Biochemist: How does a small helical protein grip exposed β-strands where acidic, polar and hydrophobic side chains sit side by side? The site belongs to an OsmC family peroxiredoxin from the Bacteroidota/Chlorobiota group.

The target is: MGRVAVTLKKQEADFHFRAFNKDGLFIDIDDATAYDDGKGNGVGPMQLLVMAIGGCSGVDVVSILKKGRQNIDEFNIEVSGWKPDGVSPSIFNQIDVTFHFKGDLEEARVRRAIDLSIGKYCSVARTLEKSAQIAYSFTINGDAFEGTELAAQ

The starting minibinder is: SSEERKRKLRRIAYNLAKALKEYAEESIEKGIEEFEKLARKELKKLGVDDEIIEKQLEEAKEAILNHKGPITMGVAIRISSKFIRKVEKDN

Structural biologist: It has to cover hydrophobic surface while accommodating nearby charges. Every structure and outcome here is computed, not measured. Each mutant edits the reference, meaning the best binder so far.

Biochemist: Can E62->R be regarded as beneficial for engaging the target?

Structural biologist: No, it is predicted to be inconsequential. Neither charge makes lasting target contact from this helix 3 position.

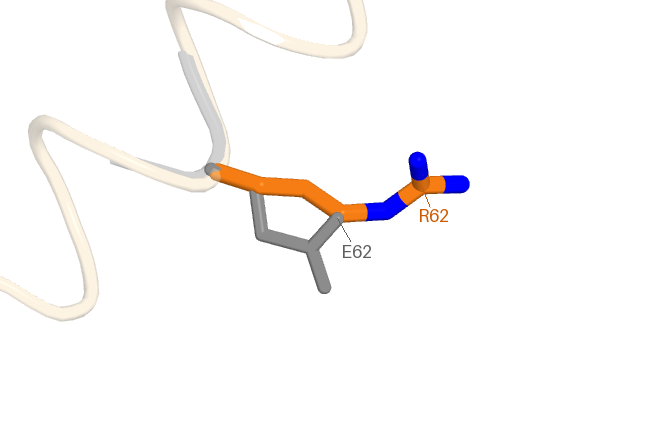
E62->R, with no target residue in range; close-ups show old side chains gray, new ones orange and target residues blue. These views use one predicted model apiece and draw its polar contacts as dashes; some don't hold up in repeat predictions, and the text doesn't count them.

Biochemist: Will M73->Q let the binder engage more strongly?

Structural biologist: No, less strongly, the predictions say. M73 in helix 4 rests on target T98, while the mutant has no reliable placement. A polar amide probably covers that surface poorly.

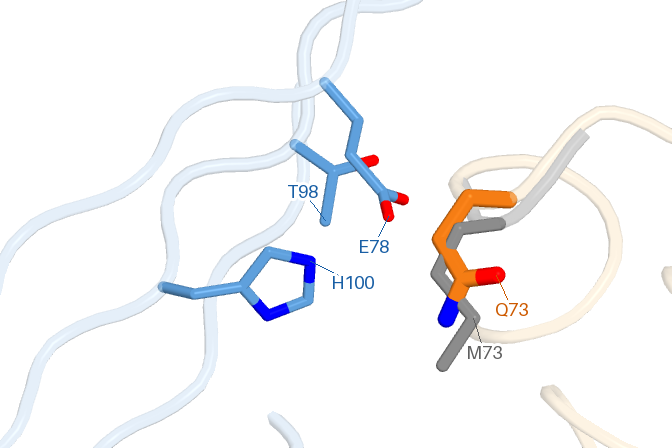
M73->Q beside target E78, T98 and H100.

Biochemist: How does R7->D fare against the reference?

Structural biologist: About equally in the model. R7 in helix 1 only grazes target D143. Aspartate brings a like charge close, apparently at little cost.

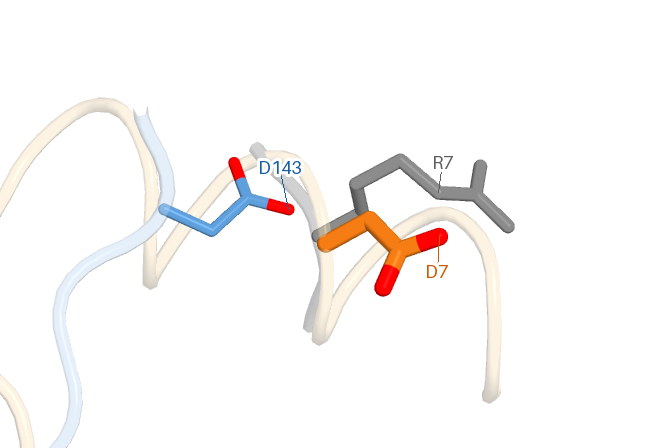
R7->D beside target D143.

Biochemist: Is P70->T + R78->M beneficial?

Structural biologist: No, it is predicted to be detrimental. Loop residue P70 lies against target W82, and R78 in helix 4 forms a salt bridge with target D96. The mutant's placement is uncertain, and either edit could be responsible.

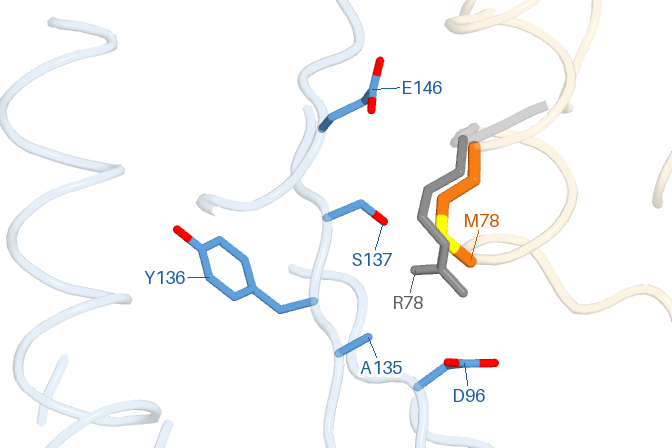
R78->M near target D96, S137 and E146.

Biochemist: Will Y14->F strengthen engagement?

Structural biologist: No, predicted binding is about as strong, so tyrosine stays. Y14 in helix 1 covers target T139 and G142. The hydroxyl may be dispensable, though the mutant's pose is too doubtful to confirm that.

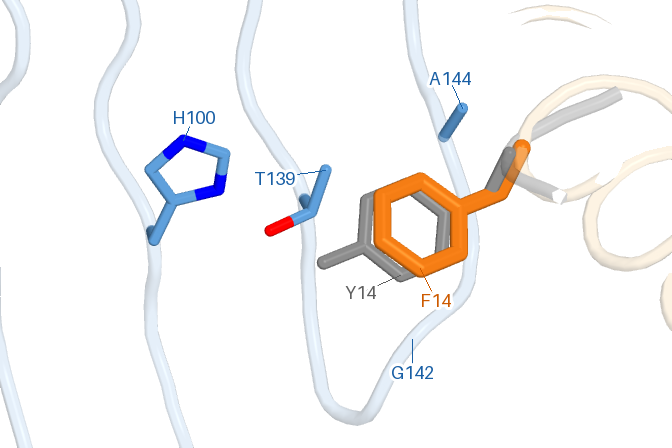
Y14->F beside target H100, T139 and G142.

Biochemist: How does A13->F + K68->R + P70->F compare?

Structural biologist: It is predicted to fare worse. Binder A13 skims target A144, K68 skims target W82 and Q94, and P70 leans on that tryptophan. The added rings might crowd the interface, but no dependable pose emerges and no edit is isolated.

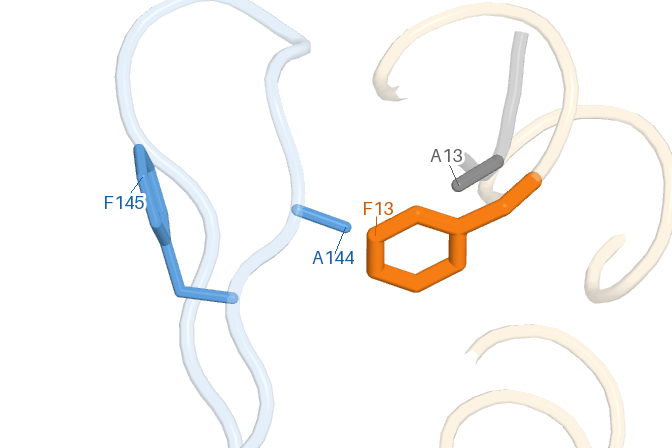
A13->F near target A144 and F145.

Biochemist: Does I77->V + K82->N help?

Structural biologist: No, it hurts predicted binding. In helix 4, I77 sits on target S137 and A144, while K82 brushes target E146. Less hydrophobic bulk or the lost charge could matter; the mutant's geometry is unresolved.

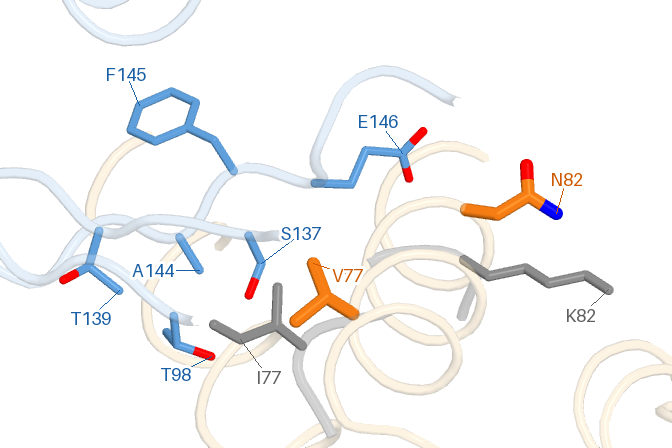
I77->V + K82->N near target S137, A144 and E146.

Biochemist: Will I77->N alone give a stronger hold?

Structural biologist: No, a weaker one is expected, without a trustworthy pose. Isoleucine's fit against target S137 and A144 probably depends on its hydrocarbon, which asparagine replaces with a water-seeking amide.

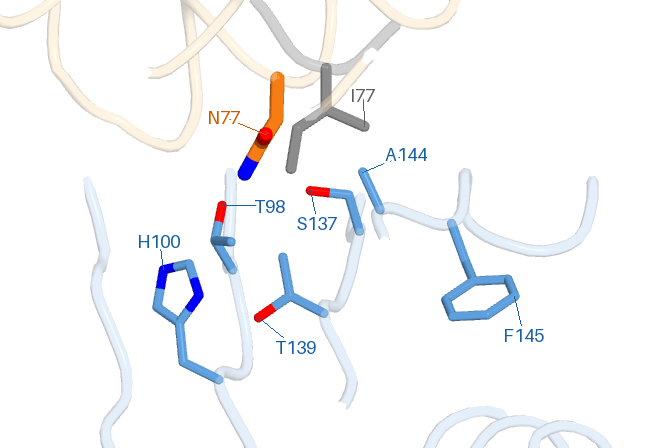
I77->N near target S137 and A144.

Biochemist: How does Y14->Q fare?

Structural biologist: Worse, by prediction, and its placement is unclear. Since phenylalanine is tolerated, I infer that target T139 and G142 favor a broad ring over a flexible polar chain.

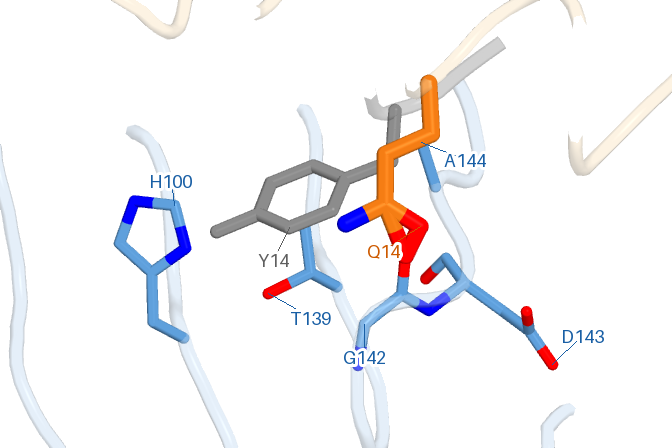
Y14->Q near target H100, T139 and G142.

Biochemist: Can T72->S be considered beneficial?

Structural biologist: Yes, it is predicted to be, and it becomes the reference. This loop position keeps its hydrogen bond to target D96, and binder Y14 gains contact with target H100. Dropping the methyl may let the binder settle differently.

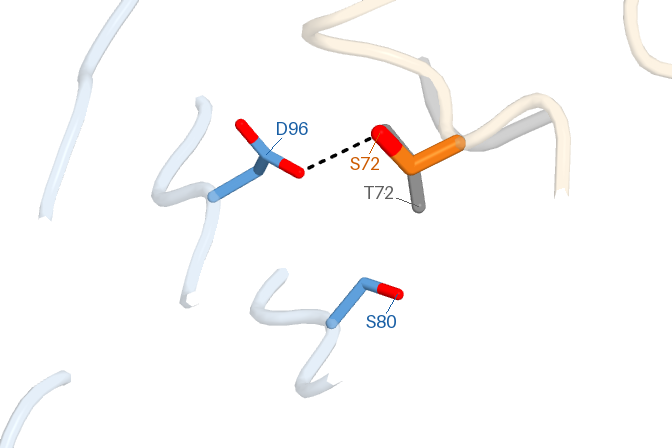
T72->S beside target S80 and D96.

Biochemist: Will G74->V make engagement stronger?

Structural biologist: Yes, far stronger in the predictions, so it is kept. Glycine in helix 4 offers only a backbone hydrogen bond to target T98. Valine nestles against target D96, V97, A135 and Y136, plausibly filling a vacant hollow. Binder K21 gains a salt bridge with target E78, and binder S72 now also presses on target D96, although binder R78 loses its bridge to that aspartate.

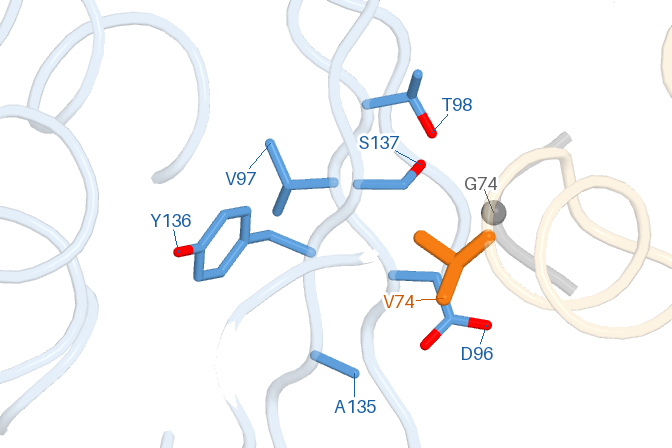
G74->V among target D96, V97, A135 and Y136.

Biochemist: How does Y14->E + S72->T + V74->R compare with that reference?

Structural biologist: Far worse computationally, with no credible pose. It removes the ring that now hydrogen-bonds to target H100, restores the less favored threonine beside target D96, and puts a long, charged chain in valine's niche. Any of these could contribute.

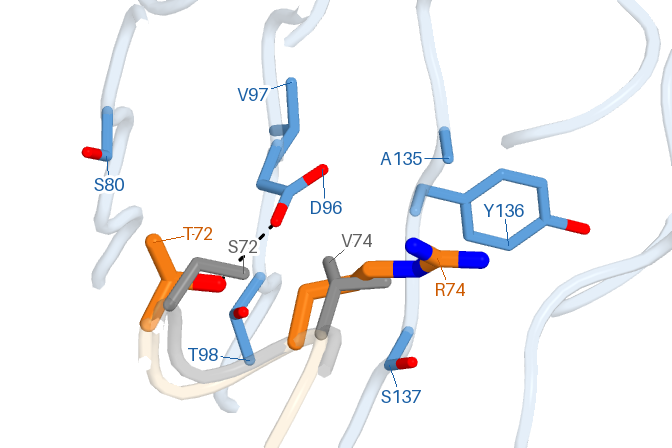
V74->R and S72->T near target D96, V97 and Y136.

Biochemist: Is G69->I beneficial?

Structural biologist: No, it is modelled as detrimental. Both residues merely graze target W82, so contacts don't explain it. The binder's loop may need glycine's backbone freedom.

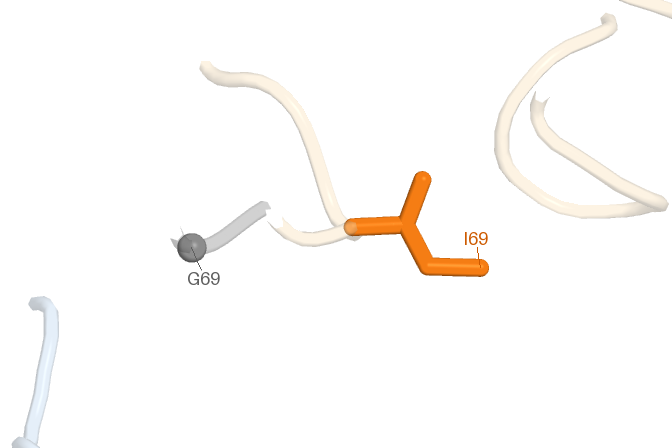
G69->I, with the old binder laid onto the new pose and no target residue in range.

Biochemist: Will Y14->F + S81->M bind more strongly?

Structural biologist: Yes, by prediction, and both edits carry forward. F14 still covers target H100, T139 and G142, giving up the hydrogen bond and a contact with target A144. M81 in helix 4 meets target E146 as serine does, perhaps covering more of it. Y14->F alone is neutral in the starting design, but the background differs, so credit stays with the pair.

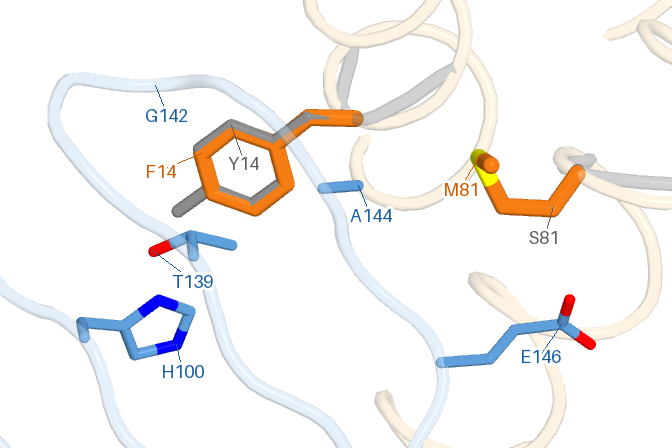
Y14->F + S81->M near target H100, T139, G142 and E146.

Biochemist: How does R11->Y + R78->E + R85->E fare?

Structural biologist: Far worse in the model, with no convincing placement. In the reference, R11 in helix 1 pairs with target D143 and hydrogen-bonds to target N141's backbone. R85 in helix 4 pairs with target E146, which binder R78 just reaches. Losing these bridges and adding acids near an acid probably costs binding.

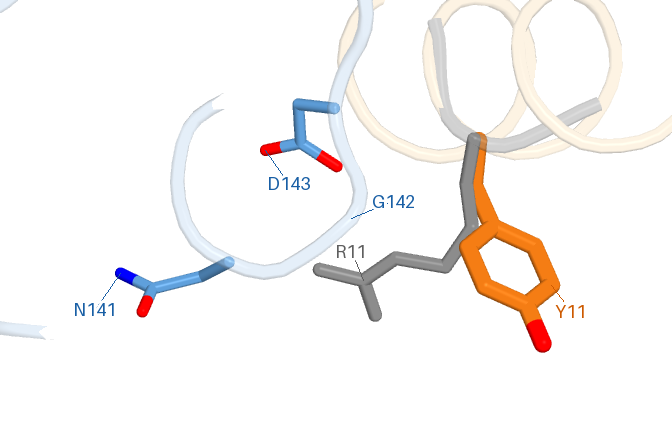
R11->Y near target N141, G142 and D143, with the mutant laid onto the earlier design's pose.

Biochemist: Would R11->Y + I77->V + R78->Y be beneficial?

Structural biologist: No, it is predicted to be highly detrimental. Y11 rests on target G142 without arginine's polar bonds, and binder F14 loses target H100. V77 keeps target S137 and A144 and adds E146, which Y78, like arginine, only skims. R11->Y is a suspect in both mutants containing it, but is never isolated.

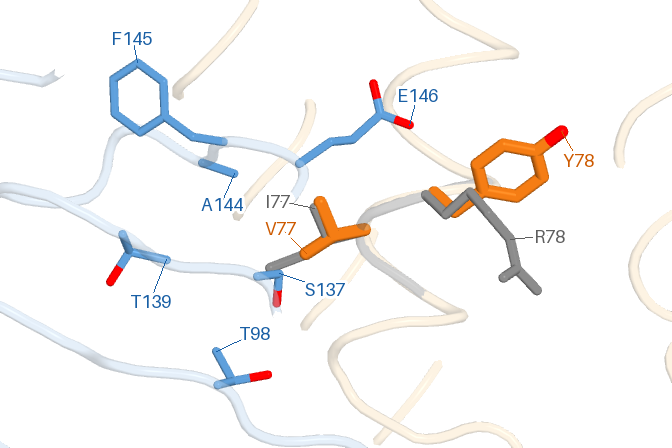
I77->V + R78->Y near target S137, A144 and E146.

Biochemist: Will E36->K + L38->T + L57->A strengthen engagement?

Structural biologist: Yes, stronger binding is predicted, and all three are kept. These positions in helices 2 and 3 make no persistent target contact before or after, so the interface doesn't explain the gain. An effect on the binder's fold or overall charge is possible.

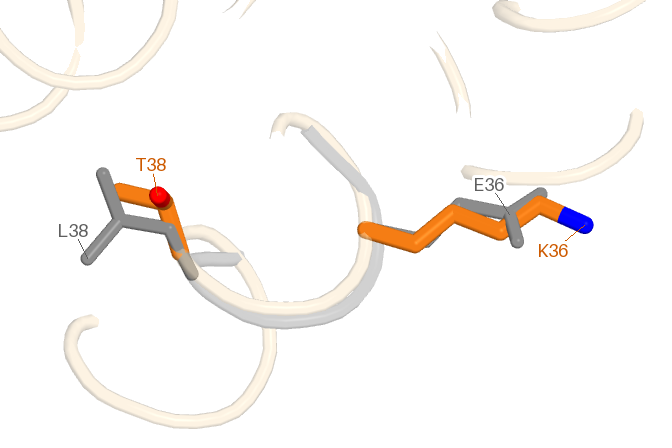
E36->K and L38->T, with no target residue in range.

Biochemist: Which design is best overall?

Structural biologist: That last mutant, predicted to bind far better than the start, with a confidently modelled interface. It carries Y14->F + E36->K + L38->T + L57->A + T72->S + G74->V + S81->M.

Its sequence is: SSEERKRKLRRIAFNLAKALKEYAEESIEKGIEEFKKTARKELKKLGVDDEIIEKQAEEAKEAILNHKGPISMVVAIRISMKFIRKVEKDN

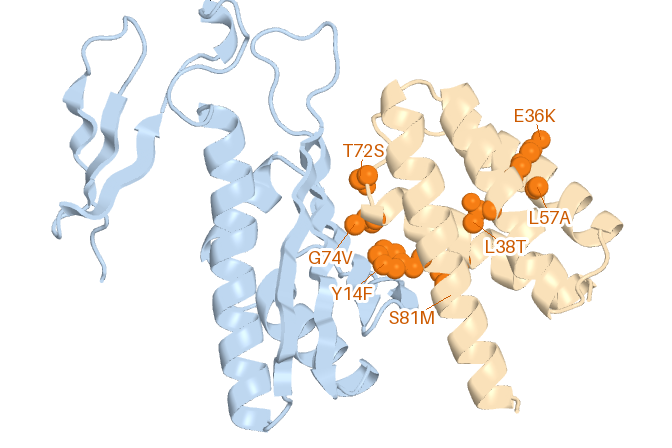
The final complex, with the target pale blue, the binder pale orange and side chains differing from the start as orange spheres.

Biochemist: So what does this target want from a binder?

Structural biologist: The predictions favor a hydrophobic center on helix 4. Binder V74, the clearest single gain, fits against target V97, A135 and Y136 while its backbone bonds to target T98. Binder M73 covers target E78 and T98, I77 covers target S137 and A144, and M81 lies along target E146. Helix 1 supplies an aromatic ring at 14 over target H100, T139 and G142. The loop does well with glycine at 69, proline at 70 against target W82, and serine at 72 bonding to target D96.

Around that center, the modelled interface matches acids with bases: binder R11 with target D143, K21 with target E78, and R85 with target E146. Binder R10 lies against target D143 and F145 and bonds to the backbone of target A144.

The predictions argue against polar amides at binder positions 14, 73 and 77, and isoleucine at 69. Less certainly, because the evidence comes from combined edits, they discourage arginine at 74, replacing P70, and stripping away the arginines that face the target's acids.